# Mutating a minibinder against an Activator of Hsp90 ATPase homologue domain

Target sequence: MSRFMFAETTIIIHAERGRVWDILVSPDYIRSWDDLPKDFNESRLEMGTEIKWTIEPDKFTTLTVTAWEPEQYLQQSLYVSTWEKLPSPGDIAYHYILKDNGTTTLLSIRVGDFSLLSNGESFYEASVEFADRAAQKIKELAEA

Starting binder sequence: SRAKAEARAVFELLGRIIAGLYEKAVERAIERNGTPELNEEEWEEYMREVLDIILHMGPELQRAARQL

In silico complex, binder last:
């Protein structure tokens, strides 16, 4: 059945979408639920923003904003420099999906599709742990 | 502290993933060569897979290291 491999979590956050959105796209908040390179100095994410972590010139990871729907949807395409082929935007990405749920927000975090990688299971395992921890931290920030 | 426990969990997860990658490399060696011993090509393939995960988890690893 499934050819798709996405790590996914969905939670209810007792805050409005605008609050949750600000937490997703503001560097000061992102440093609390994820990480940013020390040299990242943008004031806010936006369409096309690239975040790059470099170990060596040819060993790096990027997240690039490739879909942007304020308060509804953020897509950051993942690229790891050791991959043999550059994926198309959104093929392997972090998806943050916000929906109204009455006076609360339903946040879904999906990471994938790792079935496109020969070693995708390992990316999936790492991303399950990330999605769960990030969702919980975002919730804590939003409800504080 | 909770932050320190979360940091340890990230490194423990990395360790489990690396061990799993090694087990898969051994399975490939058996299938391809009839032996659990990795040849040079299989070691390089395994090490590239390990590097891929380290690069993927890099942000989490950097954050975890700062908390330890």

The target is the Activator of Hsp90 ATPase homologue 1/2-like C-terminal domain-containing protein from Flavihumibacter solisilvae, and the binder is a helical minibinder of 68 residues. The site spans target strands bearing Trp53, Ile55, Leu78 and Tyr94, a helix bearing Phe123, Glu129, Phe130 and Arg133, and loops around Asp35 and Thr82.

All structures and effects on binding are computed, not measured, and reflect how a structure prediction model judges the interface. Each design is made from, and compared with, the best so far, called the parent sequence.

## P59L

The starting binder has no reliably modelled position on the target, so Pro59, in its second helix, has no assignable partners. What does leucine do here?

Predicted binding is weaker. The binder still cannot be placed with confidence, so no contacts explain the loss.

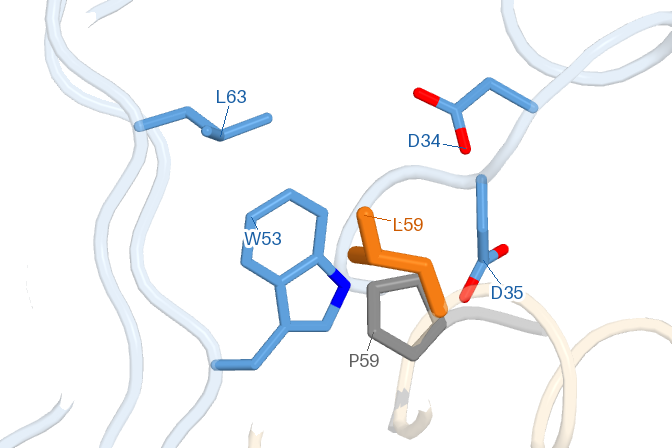
P59L is shown near target Asp34, Asp35 and Trp53, with the old side chain gray, the new one orange and target residues blue. The close-ups each come from a single predicted structure, whose polar contacts are dashed; the text goes by what most predictions agree on, which may be fewer bonds.

## H56F

Binder His56, also in the second helix, likewise has no dependable contacts. How does phenylalanine compare?

It brings a large predicted gain, and H56F enters the parent sequence. The binder now has a defined position, with Phe56 against target Leu78, Tyr94, Phe123 and Ala126. This largely nonpolar pocket probably suits a phenyl ring better than histidine, whose nitrogens need hydrogen-bond partners when buried.

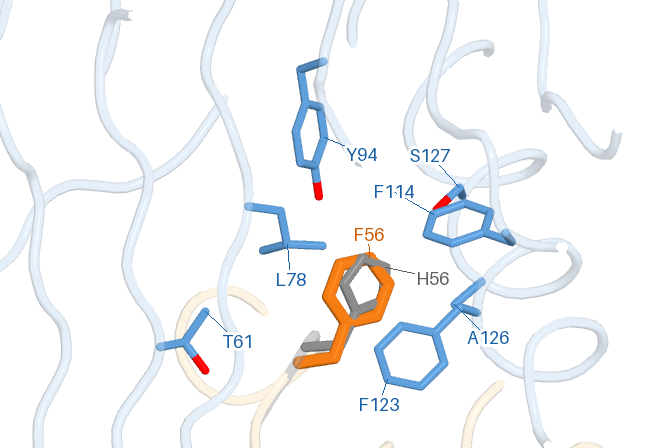
H56F is shown among target Leu78, Tyr94, Phe123 and Ala126.

## M57K

Next door, binder Met57 rests on Ala126 of the target helix. What happens when lysine replaces it?

Predicted binding is much weaker. Lys57 keeps that contact and forms a salt bridge with target Glu129, but lies near the positive target Arg133. Binder Glu60 also ends up near Glu129, and binder Arg66 loses its salt bridge to target Asp35. Repulsion and the cost of partly burying a charge likely outweigh the new pairing.

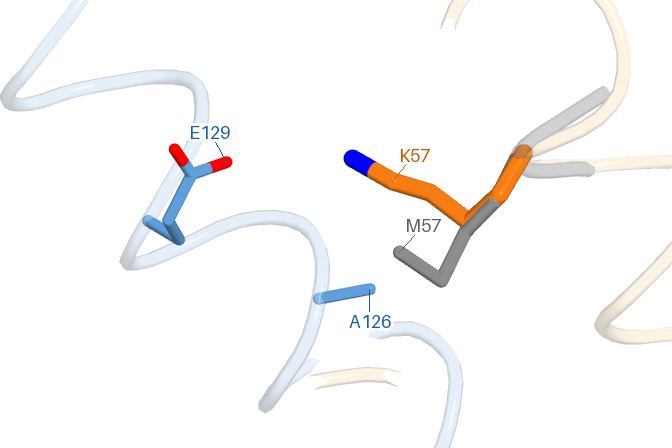
M57K is shown beside target Ala126 and Glu129.

## P59M

In the current parent sequence, binder Pro59 lies against target Asp35 and Trp53. How does flexible methionine fare there?

The mutation is predicted to be deleterious. Met59 touches the same residues, so the contacts offer no explanation. Since leucine also lost ground, the position may have little room for a larger side chain.

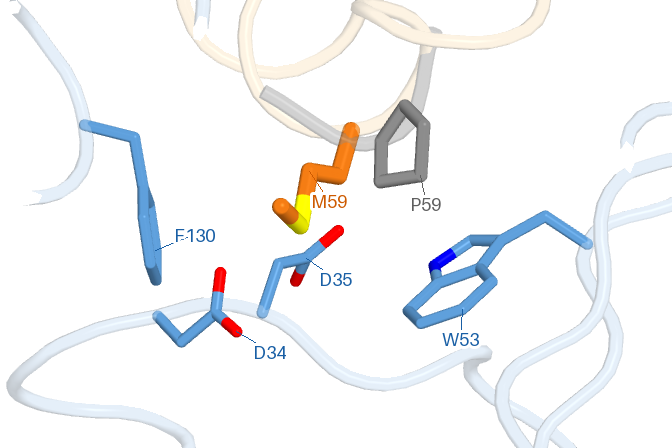
P59M is shown with target Asp34, Asp35, Trp53 and Phe130.

## Q62R

Farther along the second helix, binder Gln62 makes no lasting contact with the target. Does arginine change the outcome?

Predicted binding is about the same, and the parent sequence stays. Arg62 pairs with target Asp35 and leans on target Trp53, but a surface salt bridge may only repay the cost of shedding water and ordering a long side chain.

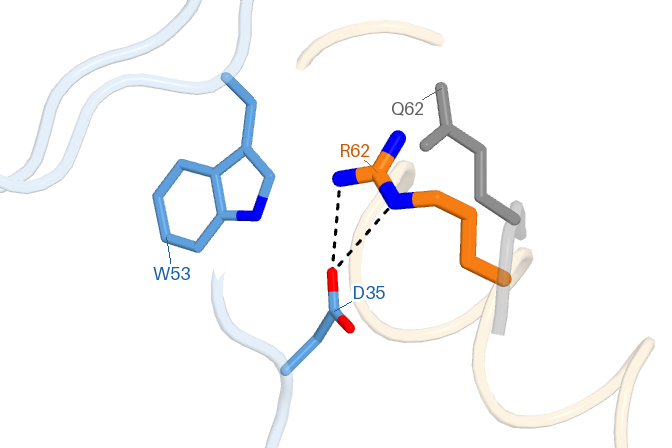
Q62R is shown next to target Asp35 and Trp53.

## L51E

Binder Leu51, earlier in that helix, touches target Lys59 and Thr82. What comes of putting glutamate there?

The swap is predicted to be neutral and is not kept. Glu51 adds a salt bridge to Lys59 but leaves Thr82, plausibly an even trade.

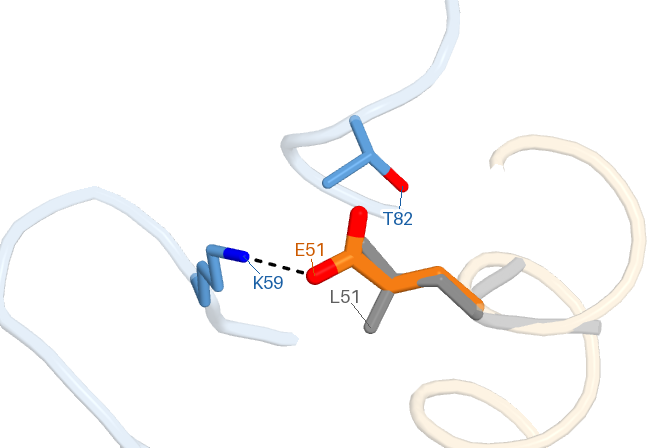
L51E is shown with target Lys59 and Thr82.

## G58L/Q62R

Neither Gly58 nor Gln62 of the binder engages the target consistently. What if they become leucine and arginine together?

Predicted binding is stronger, and both mutations join the parent sequence. Leu58 nestles against target Trp53 and Ile55. Arg62 contacts Trp53, forms a salt bridge with target Asp35 and hydrogen-bonds to the backbone of target Leu36. Some contacts lapse, including those of binder Asp52 with target Asn119 and Phe123.

Because Q62R alone was neutral, the gain appears to need Leu58, by itself or in concert with Arg62. Leucine can cover nonpolar surface that glycine cannot reach, and it also favors a helix.

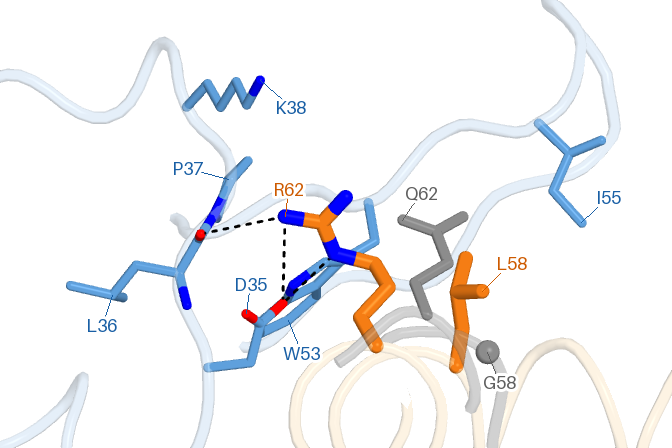
G58L/Q62R is shown with target Asp35, Leu36, Trp53 and Ile55.

## L51W

Binder Leu51 still sits against target Lys59 and Thr82. Does the bulk of tryptophan matter here?

There is no clear predicted change, so leucine stays. Trp51 keeps only the Lys59 contact, while binder Asp52 regains target Phe123. The larger ring seems to find no additional surface to cover.

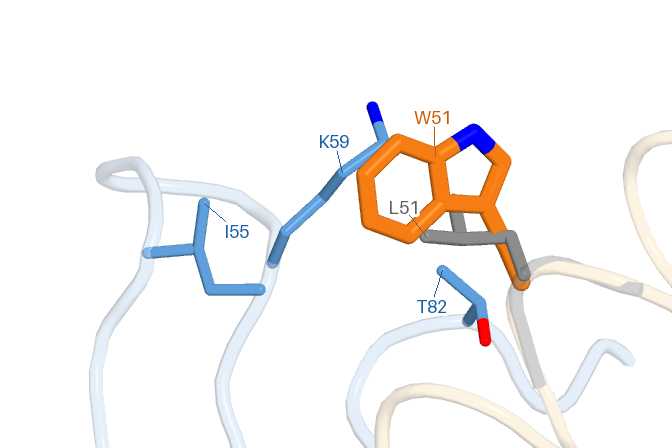
L51W is shown near target Ile55, Lys59 and Thr82.

## D52L

Binder Asp52 hydrogen-bonds to Thr82 in a target loop. How does leucine, similar in shape but nonpolar, perform?

The result is a predicted loss. Leu52 reaches target Val80, Trp83 and Phe123, but the hydrogen bond is gone and binder Phe56 no longer touches target Tyr94. The added packing may not make up for a lost polar bond and a disturbed pocket.

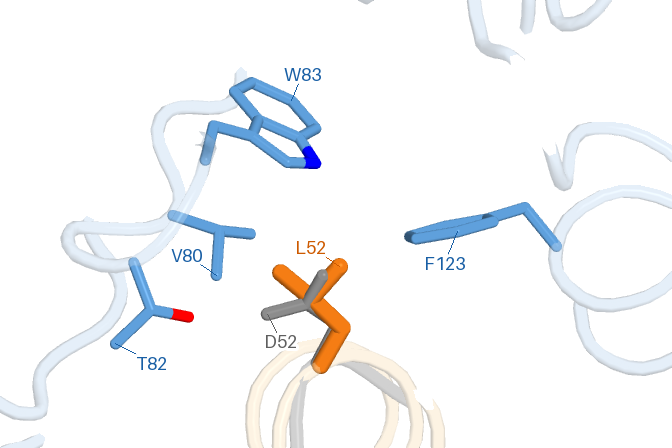
D52L is shown among target Val80, Thr82, Trp83 and Phe123.

## E60N

Binder Glu60 lies on target Phe130 and forms a salt bridge with target Arg133, close to the negative target Glu129. What does uncharged asparagine do?

It is predicted to be neutral and is not carried forward. Asn60 only grazes these residues and target Asp34 and Ala126. Relief from repulsion probably cancels against the lost salt bridge and packing.

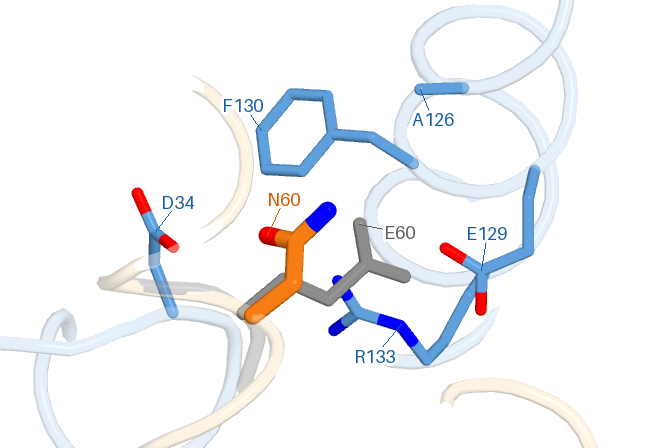
E60N is shown with target Asp34, Ala126, Glu129, Phe130 and Arg133.

## E60M

Binder Glu60 thus remains beside target Glu129, Phe130 and Arg133. What about methionine in its place?

This mutation is predicted to be beneficial and enters the parent sequence. Met60 lies against Glu129 and Phe130. Elsewhere, binder Asp52 regains target Phe123 and binder Phe56 loses target Phe114. Asparagine also removed the charge, so the advantage likely comes from doing so with a side chain long and nonpolar enough to pack.

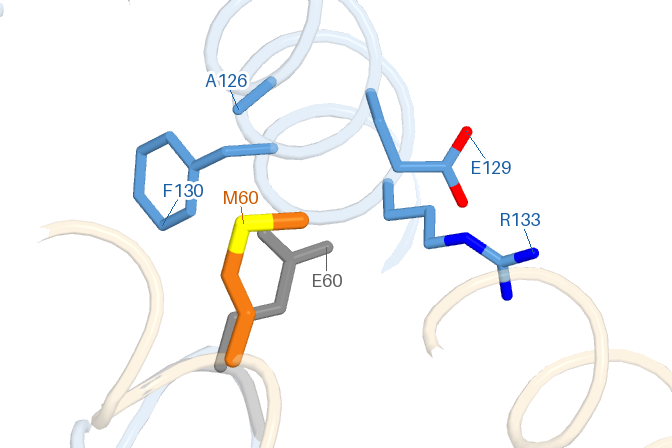
E60M is shown beside target Ala126, Glu129, Phe130 and Arg133.

## L51E with Met60 in place

Binder Leu51 contacts target Lys59 and Thr82 as before. How does glutamate fare in the updated parent sequence?

Predicted binding is again essentially unchanged, and leucine stays. Glu51 pairs with Lys59 and binder Arg48 with target Glu84, while binder Leu58 and Arg62 slip off target Trp53. New salt bridges and lost packing may balance.

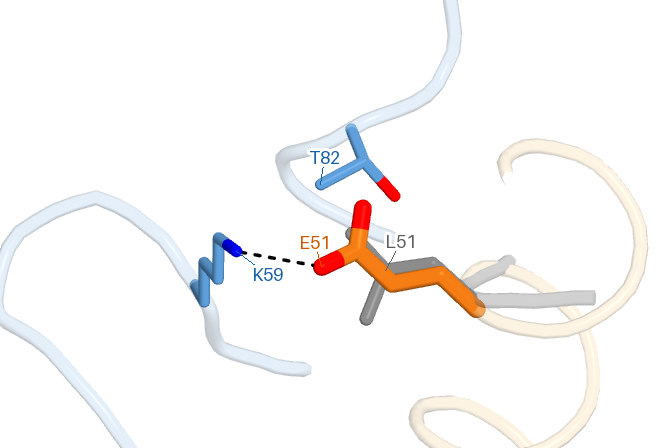
L51E is shown alongside target Lys59 and Thr82.

## F56V

Binder Phe56 contacts target Leu78, Tyr94, Phe123 and Ala126. Can valine, also hydrophobic, do the same job?

Predicted binding is weaker. Of those partners Val56 retains only Phe123, and contacts shift elsewhere along the interface. The pocket appears to need reach as well as nonpolar character, and valine is also a poorer helix former.

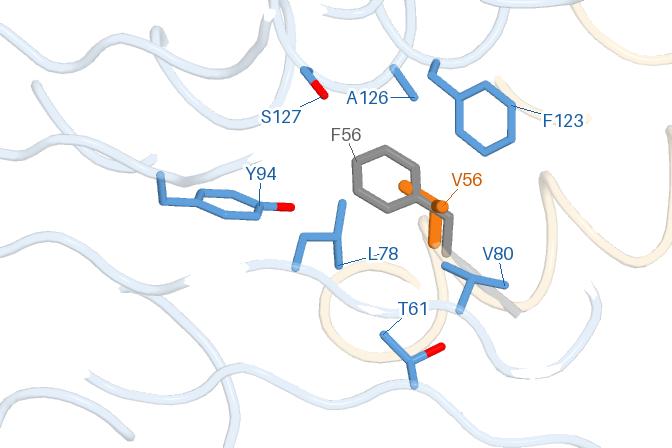
F56V is shown among target Leu78, Tyr94, Phe123 and Ala126.

## E44R

Binder Glu44, early in the second helix, has no regular target partner. Does reversing its charge have an effect?

The reversal is predicted to be neutral and is not kept. Arg44 finds no stable partner either, which probably explains the indifference. Binder Arg48 pairs with target Glu84 and binder Arg66 bonds to the backbone of target Arg31, without evident benefit.

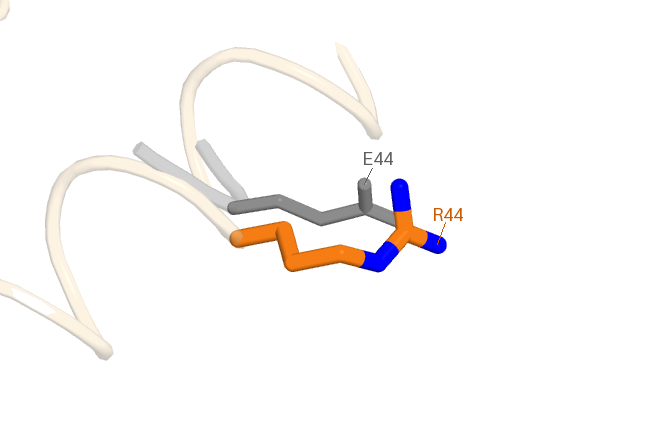
E44R is shown with no target residue near enough to draw.

## E6D/K24T

In the binder's first helix, Glu6 meets target Arg133 through packing, a salt bridge and a backbone hydrogen bond, while Lys24 pairs with target Glu121. What follows from shortening them to aspartate and threonine?

Predicted binding holds about level, and the parent sequence stays. Asp6 keeps the packing and salt bridge without the backbone bond, and Thr24 leaves the target. The Glu121 pairing seems dispensable, though neither mutation is tested alone.

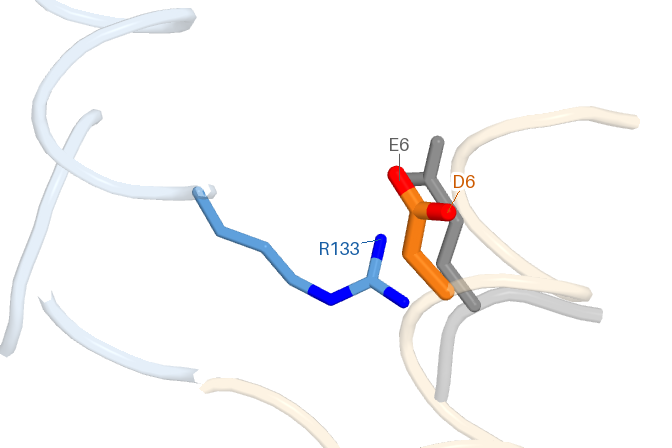
E6D is shown next to target Arg133.

## I53K/R62K

Binder Ile53 rests on target Ser122 and Phe123, and binder Arg62 engages target Asp35, Leu36 and Trp53. What if both become lysine?

The pair gives a large predicted loss. Lys53 keeps its neighbors and hydrogen-bonds to Ser122, but Lys62 merely brushes Asp35 and Trp53. Binder Phe56 also loses target Tyr94. A charge beside the nonpolar pocket, the loss of arginine's bonds, or both could be responsible.

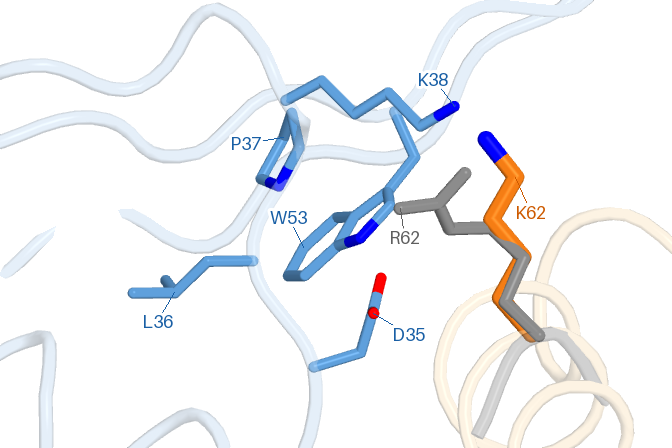
R62K is shown with target Asp35, Leu36 and Trp53.

## R16F/P59A

Binder Arg16, in the first helix, only skims target Glu125, while binder Pro59 touches target Trp53. How do phenylalanine and alanine, respectively, compare?

Together they are predicted to be neutral and are not kept. Phe16 hardly reaches Glu125, and Ala59 preserves the Trp53 contact. This fits a preference for small residues at position 59, though the paired mutation leaves that uncertain.

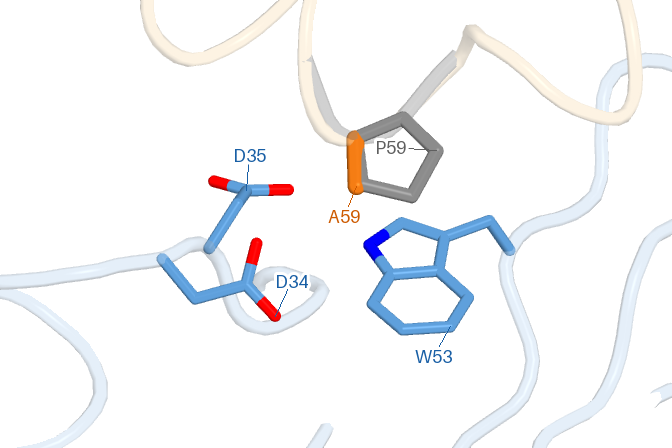
P59A is shown near target Asp34, Asp35 and Trp53.

## What the predictions favor

The best design overall carries H56F/G58L/E60M/Q62R: SRAKAEARAVFELLGRIIAGLYEKAVERAIERNGTPELNEEEWEEYMREVLDIILFMLPMLRRAARQL

Its interface is modelled with confidence, and its predicted binding is much stronger than that of the starting binder.

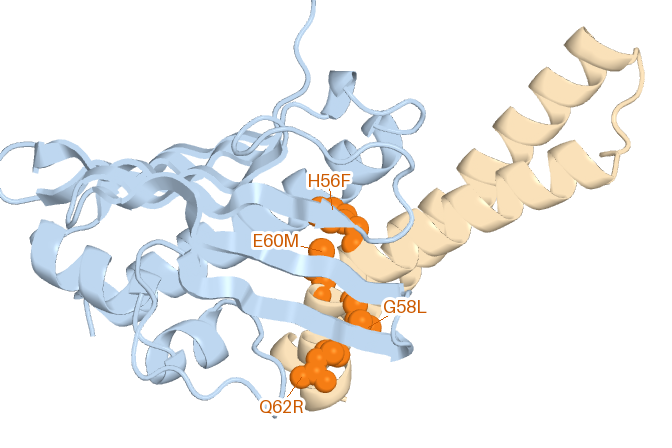
The final complex is shown with the target pale blue, the binder pale orange and side chains that differ from the start as orange spheres.

The predictions favor a binder whose second helix presents a nonpolar face, centered on phenylalanine at position 56 in the pocket of target Leu78, Tyr94, Phe123 and Ala126. Around it, they favor leucine at 58 against target Trp53 and Ile55, accompanied by arginine at 62 near target Asp35, and a long nonpolar side chain at 60 against target Phe130. Binder Met57, the hydrogen-bonding Asp52 and probably Ile53 are worth retaining.

Binder positions 44 and 51 tolerate the substitutions tried, and extra salt bridges alone bring little predicted benefit. The binder changes to avoid are shrinking 56 to valine, enlarging 59, replacing Asp52 with leucine, and placing lysine at 57 or at 53 and 62 together.